Reading a Nanobody Interface on a Cofactor Biosynthesis Domain, One Mutation at a Time

An exposed aspartate, its negative charge held out on a loop, was the most distinctive feature of this target site. It belongs to a dinitrogenase iron-molybdenum cofactor biosynthesis domain-containing protein from the FCB group of bacteria, and the binder was a nanobody, a single antibody domain. No laboratory measurement lies behind this account: the structures and the effects on binding are all computed predictions.

Target sequence: MENKMEKVLYAVPAIGGKLSPHFGHSENFVIVETENNVITKQYSLDPPEHVPGAYPSFLAGKGVNFVIAGGMGQRAVDIFTQNGITVIIGADSIEPNILVKAHLDNLLETGNNSCDSEHHGHEGDHEHHHHN
Starting nanobody sequence: QVQLVESGGGLVQAGASLRLSCAASGSALSFGKYLMGWYRQAPGKQRELVAAIFSGRDSINYADSVKGRFTISRDRAKNMVYLQMNSLKPEDTAVYYCNFYSRPGGRPVNSWGQGTQVTVSS

Residues are counted sequentially along each chain, not by an antibody numbering scheme. The aspartate is D92 of the target. In the starting model, three residues from the nanobody's third binding loop (CDR3) met it: Y101 through a hydrogen bond and packing, R103 through a salt bridge, and P108 through packing. Y101 also reached the target's I94, I98, A102 and L107. Beside this lay a target helix carrying K101 and D105, which met L35 of CDR1 and F54, S59 and N61 of CDR2. N61 also reached the target strand at V38 and I39. At the other edge, the binder's N110 lay against I94, Y39 against I98, and W112 against E95 and I98.

Each variant below was compared with the parent sequence, meaning the best design found up to that point. Before reading on from each mutation, try predicting its effect.

Variant 1. Binding of the nanobody after P to E at position 108 was predicted to be worse than that of the parent sequence, so the parent stayed as it was. P108 sat in CDR3 and packed against the target's D92. With glutamate there, the modelling did not settle on a trustworthy arrangement, so no new contacts can be read. A likely reason is charge: glutamate brought a second negative group close to an aspartate.

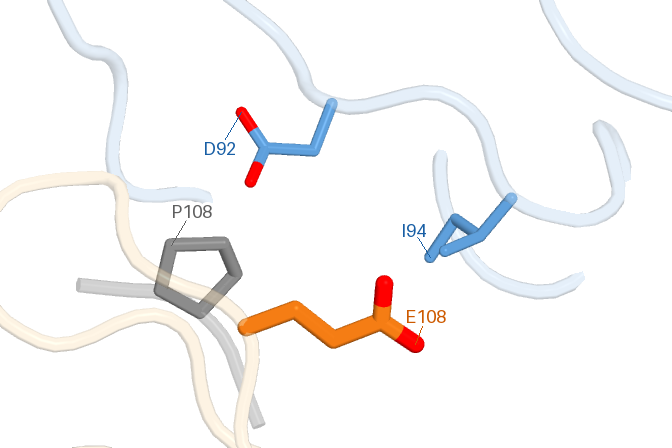
P to E at position 108, with the old side chain in gray, the new one in orange and the target's D92 and I94 in blue. Dashes in these pictures mark polar contacts in a single prediction; the discussion ignores those that don't recur across predictions.

Variant 2. If P to G at position 108 were tested, it should come out ahead of the parent sequence; the mutation was carried forward. The same CDR3 position was involved, but glycine has no side chain, and its contact with the target's D92 shrank to a graze. Predicted binding therefore improved while local contact was lost. Perhaps a small, neutral residue simply suited the space beside D92 better than the bulkier proline.

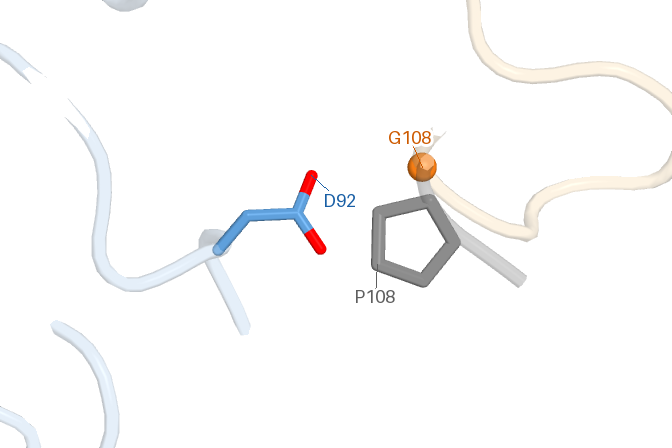
P to G at position 108, beside the target's D92.

Variant 3. F to N at position 54 on the target: probable improvement, and the mutation joined the parent sequence. Position 54 lay in CDR2, where the phenylalanine ring rested against the target's D105. Asparagine kept a contact with that same residue. The inference is one of polarity: an amide side chain is a more natural neighbor for a charged aspartate than a greasy aromatic ring.

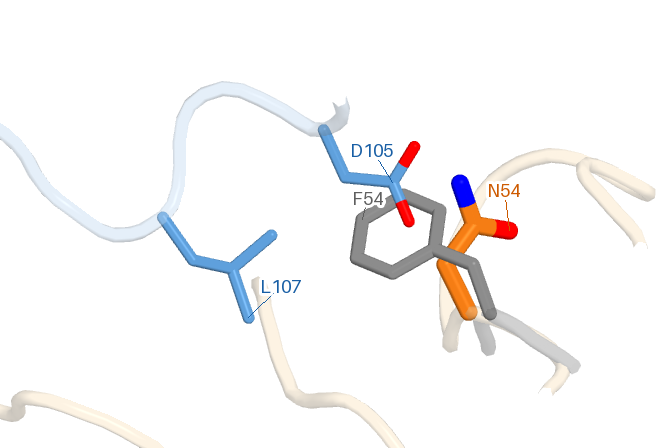
F to N at position 54, with the target's D105 and L107.

Variant 4. Judged against the parent sequence, I to T at position 60 was predicted to confer diminished binding to the target, and it was not kept. I60, also in CDR2, had only brushed the target's V38 and K101. Threonine kept the light touch on K101 but lost the one on V38. Threonine is smaller and more polar than isoleucine, so a little hydrophobic contact may have been given up, although such slight contacts make this a tentative explanation.

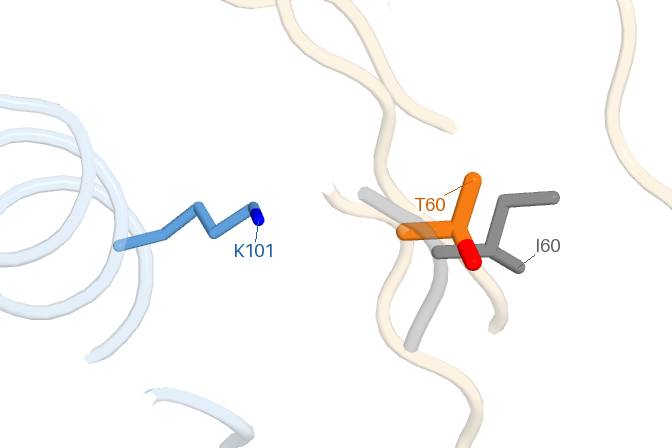
I to T at position 60, near the target's K101.

Variant 5. N to L at position 99 was predicted to weaken binding to the target, so the parent sequence did not change. N99 of CDR3 had just touched the target's I98, and leucine packed against it more fully. Elsewhere, the binder's Y39 gained a contact with the target's N97, while N110 lost its packing on I94. The extra greasy contact did not pay off in the prediction, possibly because the position lost its polar side chain.

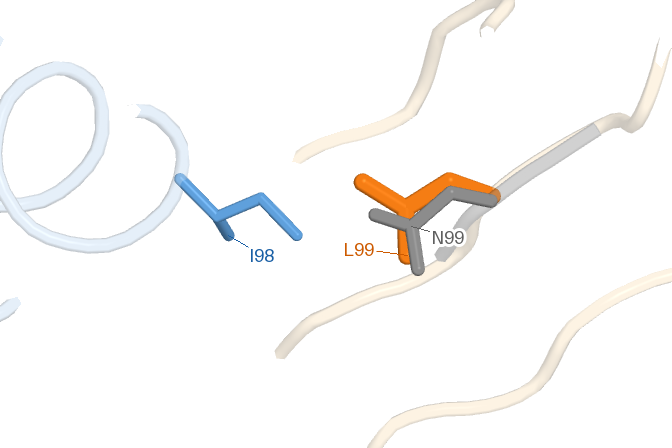
N to L at position 99, with the target's I98.

Variant 6. Summary for G to E at position 108: a large predicted setback, and the mutation was dropped. The parent sequence now had glycine here, grazing the target's D92. As with the earlier glutamate at this position, the modelling gave no arrangement reliable enough to read contacts from. Repulsion between the new negative charge and D92 remains the simplest inference, and it fits both glutamate variants.

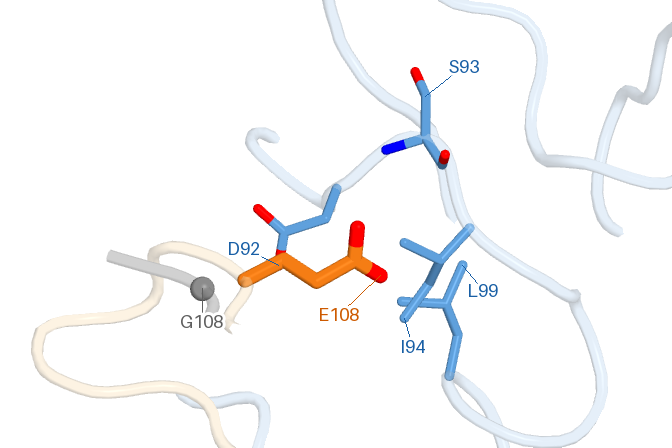
G to E at position 108, laid onto the earlier design's pose, with the target's D92, S93, I94 and L99.

Variant 7. Binding of the nanobody after S to Y at position 59 was predicted to be far worse than that of the parent sequence, which was retained. S59 in CDR2 was a compact polar anchor: its side chain hydrogen-bonded to the target's K101 and D105, and its backbone also bonded to K101. Tyrosine instead packed on N37 and K101 and hydrogen-bonded to the backbone of N37. The bond to D105 was gone. Tyrosine is much larger than serine, and its bulk probably did not fit this close polar arrangement.

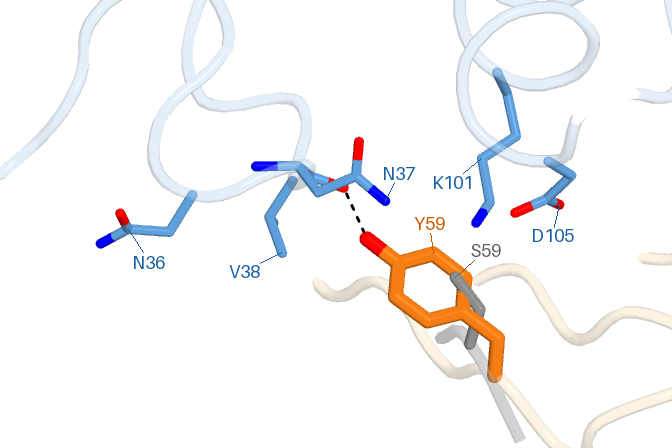
S to Y at position 59, with the target's N36, N37, V38, K101 and D105.

Variant 8. If N to Q at position 99 were tested, it should come out about level with the parent sequence; the mutation was not adopted. Glutamine packed against the target's I98, where asparagine had only touched it. Leucine had made that same fuller contact and was predicted to do worse, so contact with I98 does not by itself explain the results here. Glutamine's amide preserved the polar character of the position, which may be why it was better tolerated.

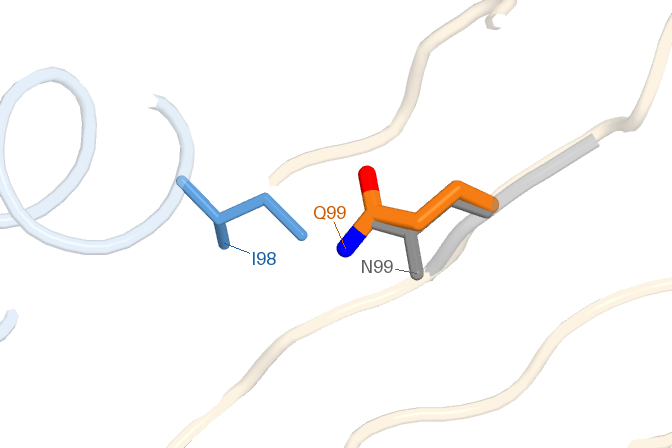
N to Q at position 99, with the target's I98.

Variant 9. Y to W at position 101 on the target: probable impairment, and a large one, so the parent sequence stood. Y101 was a central CDR3 contact, hydrogen-bonded to the target's D92 and packed against D92, I94, I98 and A102. With tryptophan, no dependable placement emerged, and the fate of those contacts is unknown. Both side chains are aromatic, but tryptophan is bulkier and lacks tyrosine's hydroxyl, so either its size or its altered polarity could be to blame.

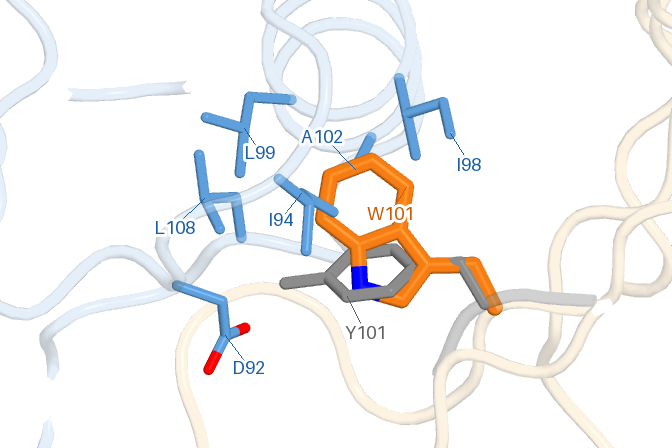
Y to W at position 101, laid onto the earlier design's pose, with the target's D92, I94, I98, L99, A102 and L108.

Variant 10. Judged against the parent sequence, G to L at position 106 was predicted to confer essentially no change in binding to the target, and it was not carried forward. Neither glycine nor leucine at this CDR3 position held a lasting contact with the target. Other binder residues did gain some: Y101 packed on L108, R103 hydrogen-bonded to the backbone of G90, and the backbone of G108 bonded to D92. Those gains brought no clear predicted benefit, and the contacts do not show why.

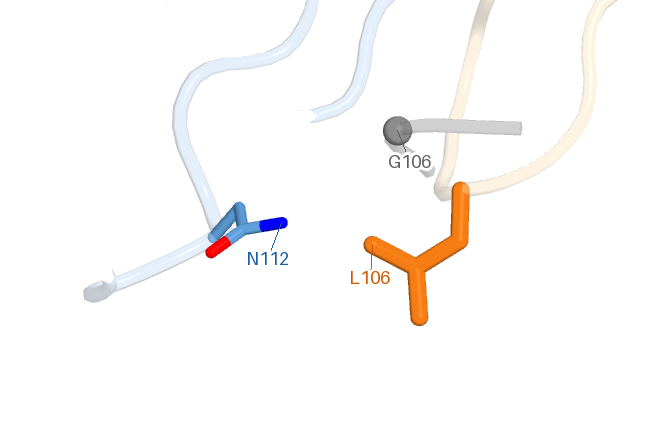
G to L at position 106, with the target's N112.

Variant 11. R to G at position 57 was predicted to strengthen binding to the target, and it entered the parent sequence. R57 lay in CDR2 but held no lasting contact with the target, and neither did the glycine. In the new model, the binder's framework residue R47 formed a salt bridge with the target's E95, while N54 lost its packing on D105. With one contact gained and another lost, both away from the mutation, the contacts do not settle why the prediction improved.

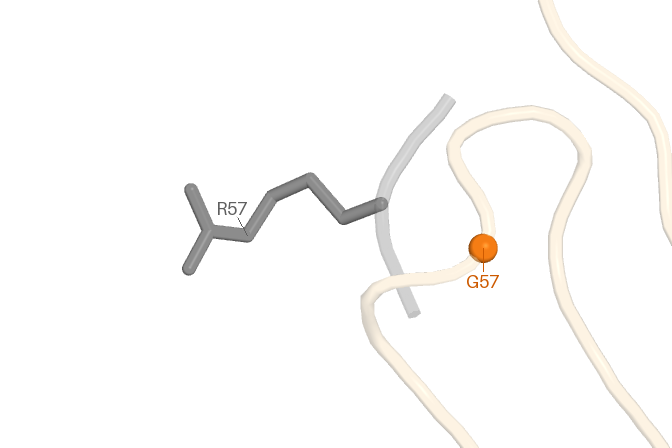
R to G at position 57, with the old binder laid onto the new pose.

Variant 12. Summary for S to A at position 102: a roughly neutral change by prediction, so the parent sequence was left alone. S102 in CDR3 had only skimmed the target's L107, and alanine lost even that. The salt bridge between the binder's R47 and the target's E95 also disappeared. Since predicted binding hardly moved, neither contact appears to have been essential.

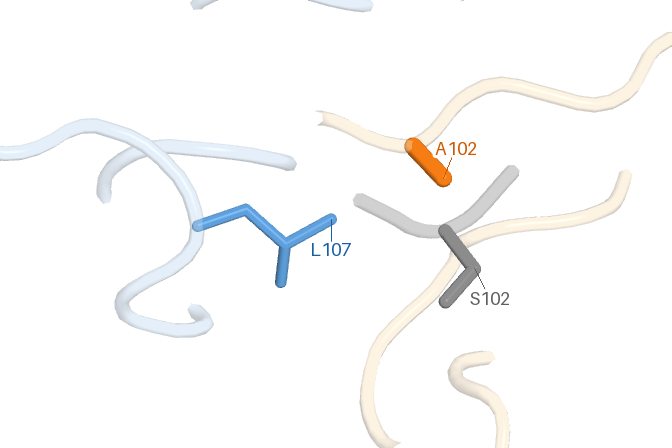
S to A at position 102, near the target's L107.

Variant 13. Binding of the nanobody after K to A at position 33 together with N to Y at position 61 was predicted to be far worse than that of the parent sequence, and neither mutation was kept. In CDR1, K33 had packed on the target's L107, and alanine still did. In CDR2, N61 had packed on V38, I39 and K101 and hydrogen-bonded to the backbone of I39; tyrosine kept only the packing on I39 and K101. N54 regained contact with D105, but L35 lost A102 and D105. Replacing a compact amide with a large ring may have disturbed the strand contact, but the two mutations were never separated.

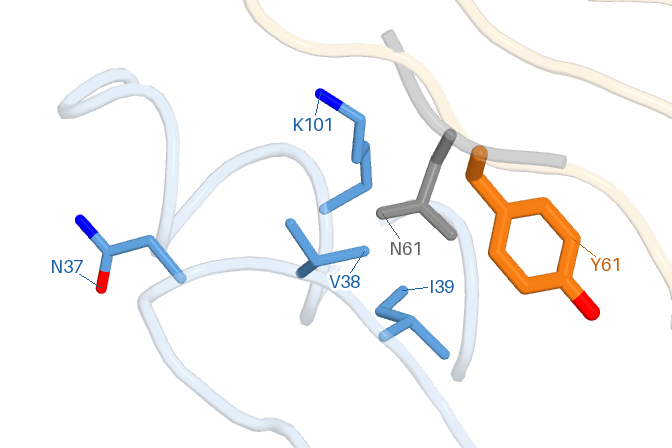
N to Y at position 61, with the target's N37, V38, I39 and K101.

Variant 14. If L to R at position 35 and A to V at position 52 were tested together, the variant should come out far behind the parent sequence, which was kept. L35 of CDR1 had packed on the target's K101, A102 and D105, and A52 of CDR2 on K101. In the new model the nanobody sat differently: R35 formed a salt bridge with E109 and hydrogen-bonded to the backbone of L107, while V52 just reached I98. Placing positive arginine near positive K101 may have disfavored the old arrangement, though the share of each mutation is unknown.

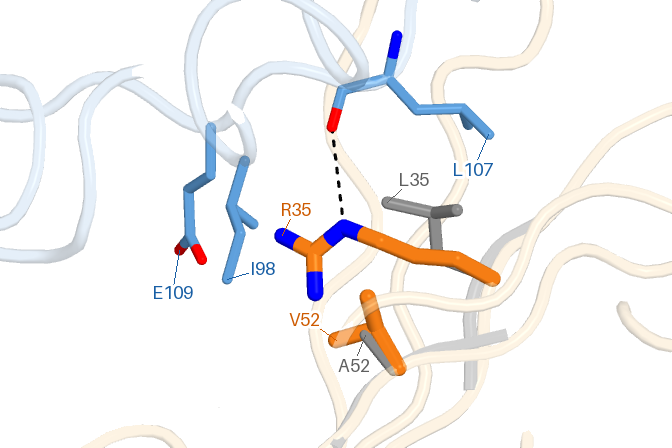
L to R at position 35 and A to V at position 52, with the old binder laid onto the new pose and the target's I98, L107 and E109.

Variant 15. G to E at position 56 on the target: probable wash, and the parent sequence was not changed. This CDR2 position had no stable contact with the target before or after the mutation. The likely inference is that a charged side chain was tolerated because it did not take part in the interface.

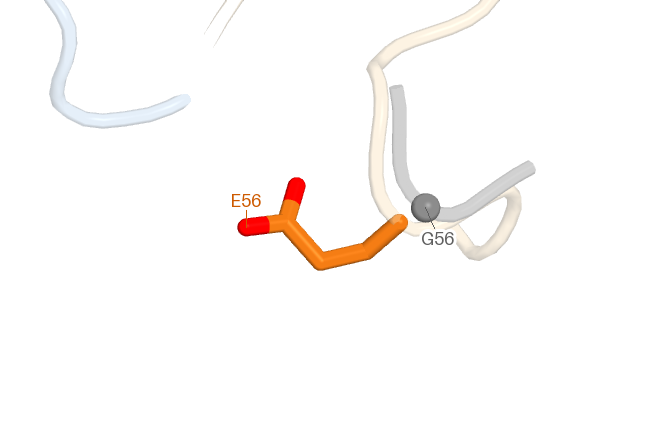
G to E at position 56.

Variant 16. Judged against the parent sequence, F to S at position 31 together with S to A at position 102 was predicted to confer improved binding to the target, and both mutations were carried forward. F31 in CDR1 had no stable target contact, and neither did its serine replacement. Alanine at 102 again gave up the faint touch on L107, and the salt bridge from R47 to E95 was again absent. S to A at position 102 had been about neutral alone on this same parent, which points toward F to S or the combination. F to S was never tried alone, and the contacts do not explain the gain.

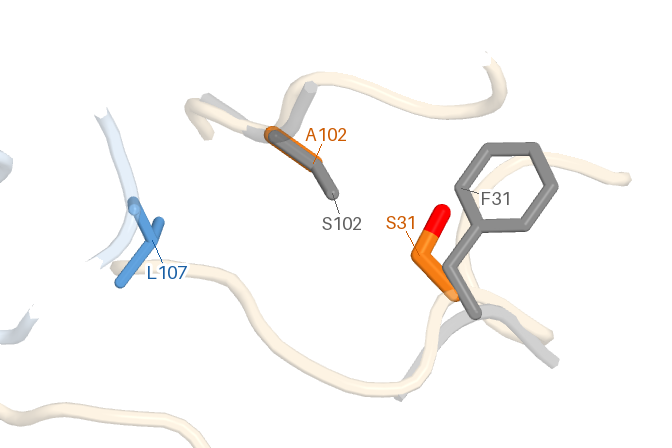
F to S at position 31 and S to A at position 102, with the target's L107.

The overall best design therefore carried five mutations: F to S at position 31, F to N at 54, R to G at 57, S to A at 102 and P to G at 108. Its binding was predicted to be far better than that of the starting nanobody, and its modelled interface was confident.

Final nanobody sequence: QVQLVESGGGLVQAGASLRLSCAASGSALSSGKYLMGWYRQAPGKQRELVAAINSGGDSINYADSVKGRFTISRDRAKNMVYLQMNSLKPEDTAVYYCNFYARPGGRGVNSWGQGTQVTVSS

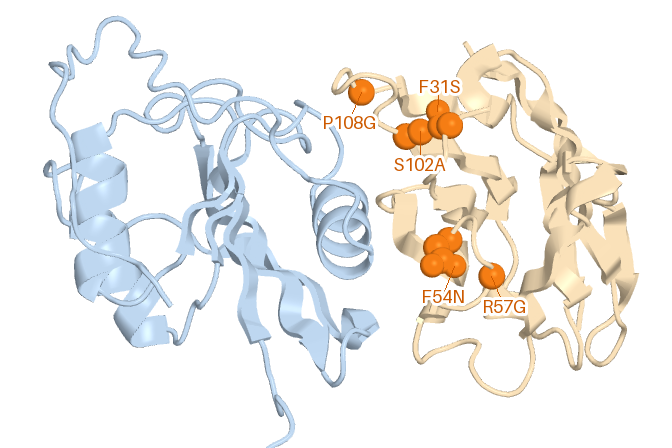
The whole final complex, with the target in pale blue, the nanobody in pale orange and the side chains that differ from the start as orange spheres.

What this target wants from a binder, as far as the predictions show, is a polar and charged grip on D92, surrounded by close, well-fitted packing. In the final model, Y101 hydrogen-bonded to D92 and packed on I94, I98 and A102, while R103 formed a salt bridge with D92. The predictions favor keeping tyrosine at 101, since even tryptophan was a poor substitute. R103 was never varied, but its positive charge plainly suits D92. Position 108 favors a small, neutral residue: glycine was predicted to beat proline, and glutamate fared badly twice.

Around K101 and D105, the predictions favor a compact polar residue at 59, where serine bonded to both. Asparagine at 61 is the safer choice for reaching V38 and I39, and leucine at 35 for packing on the helix, although the evidence against their replacements came from paired mutations. Position 54 favors asparagine over phenylalanine, even though its contact with D105 came and went between models. Isoleucine is preferred over threonine at 60, and a polar amide over leucine at 99.

At the edge, Y39 and W112 supplied aromatic packing on I98, and N110 met I94 and E95; none of the three was tested by mutation. Away from direct contact, glycine at 57 was favored over arginine, and serine at 31 may help, while positions 56, 102 and 106 tolerated the single changes tried. The main things to avoid are negative charge beside D92, oversized side chains in closely fitted spots, and the assumption that more contact always means better predicted binding.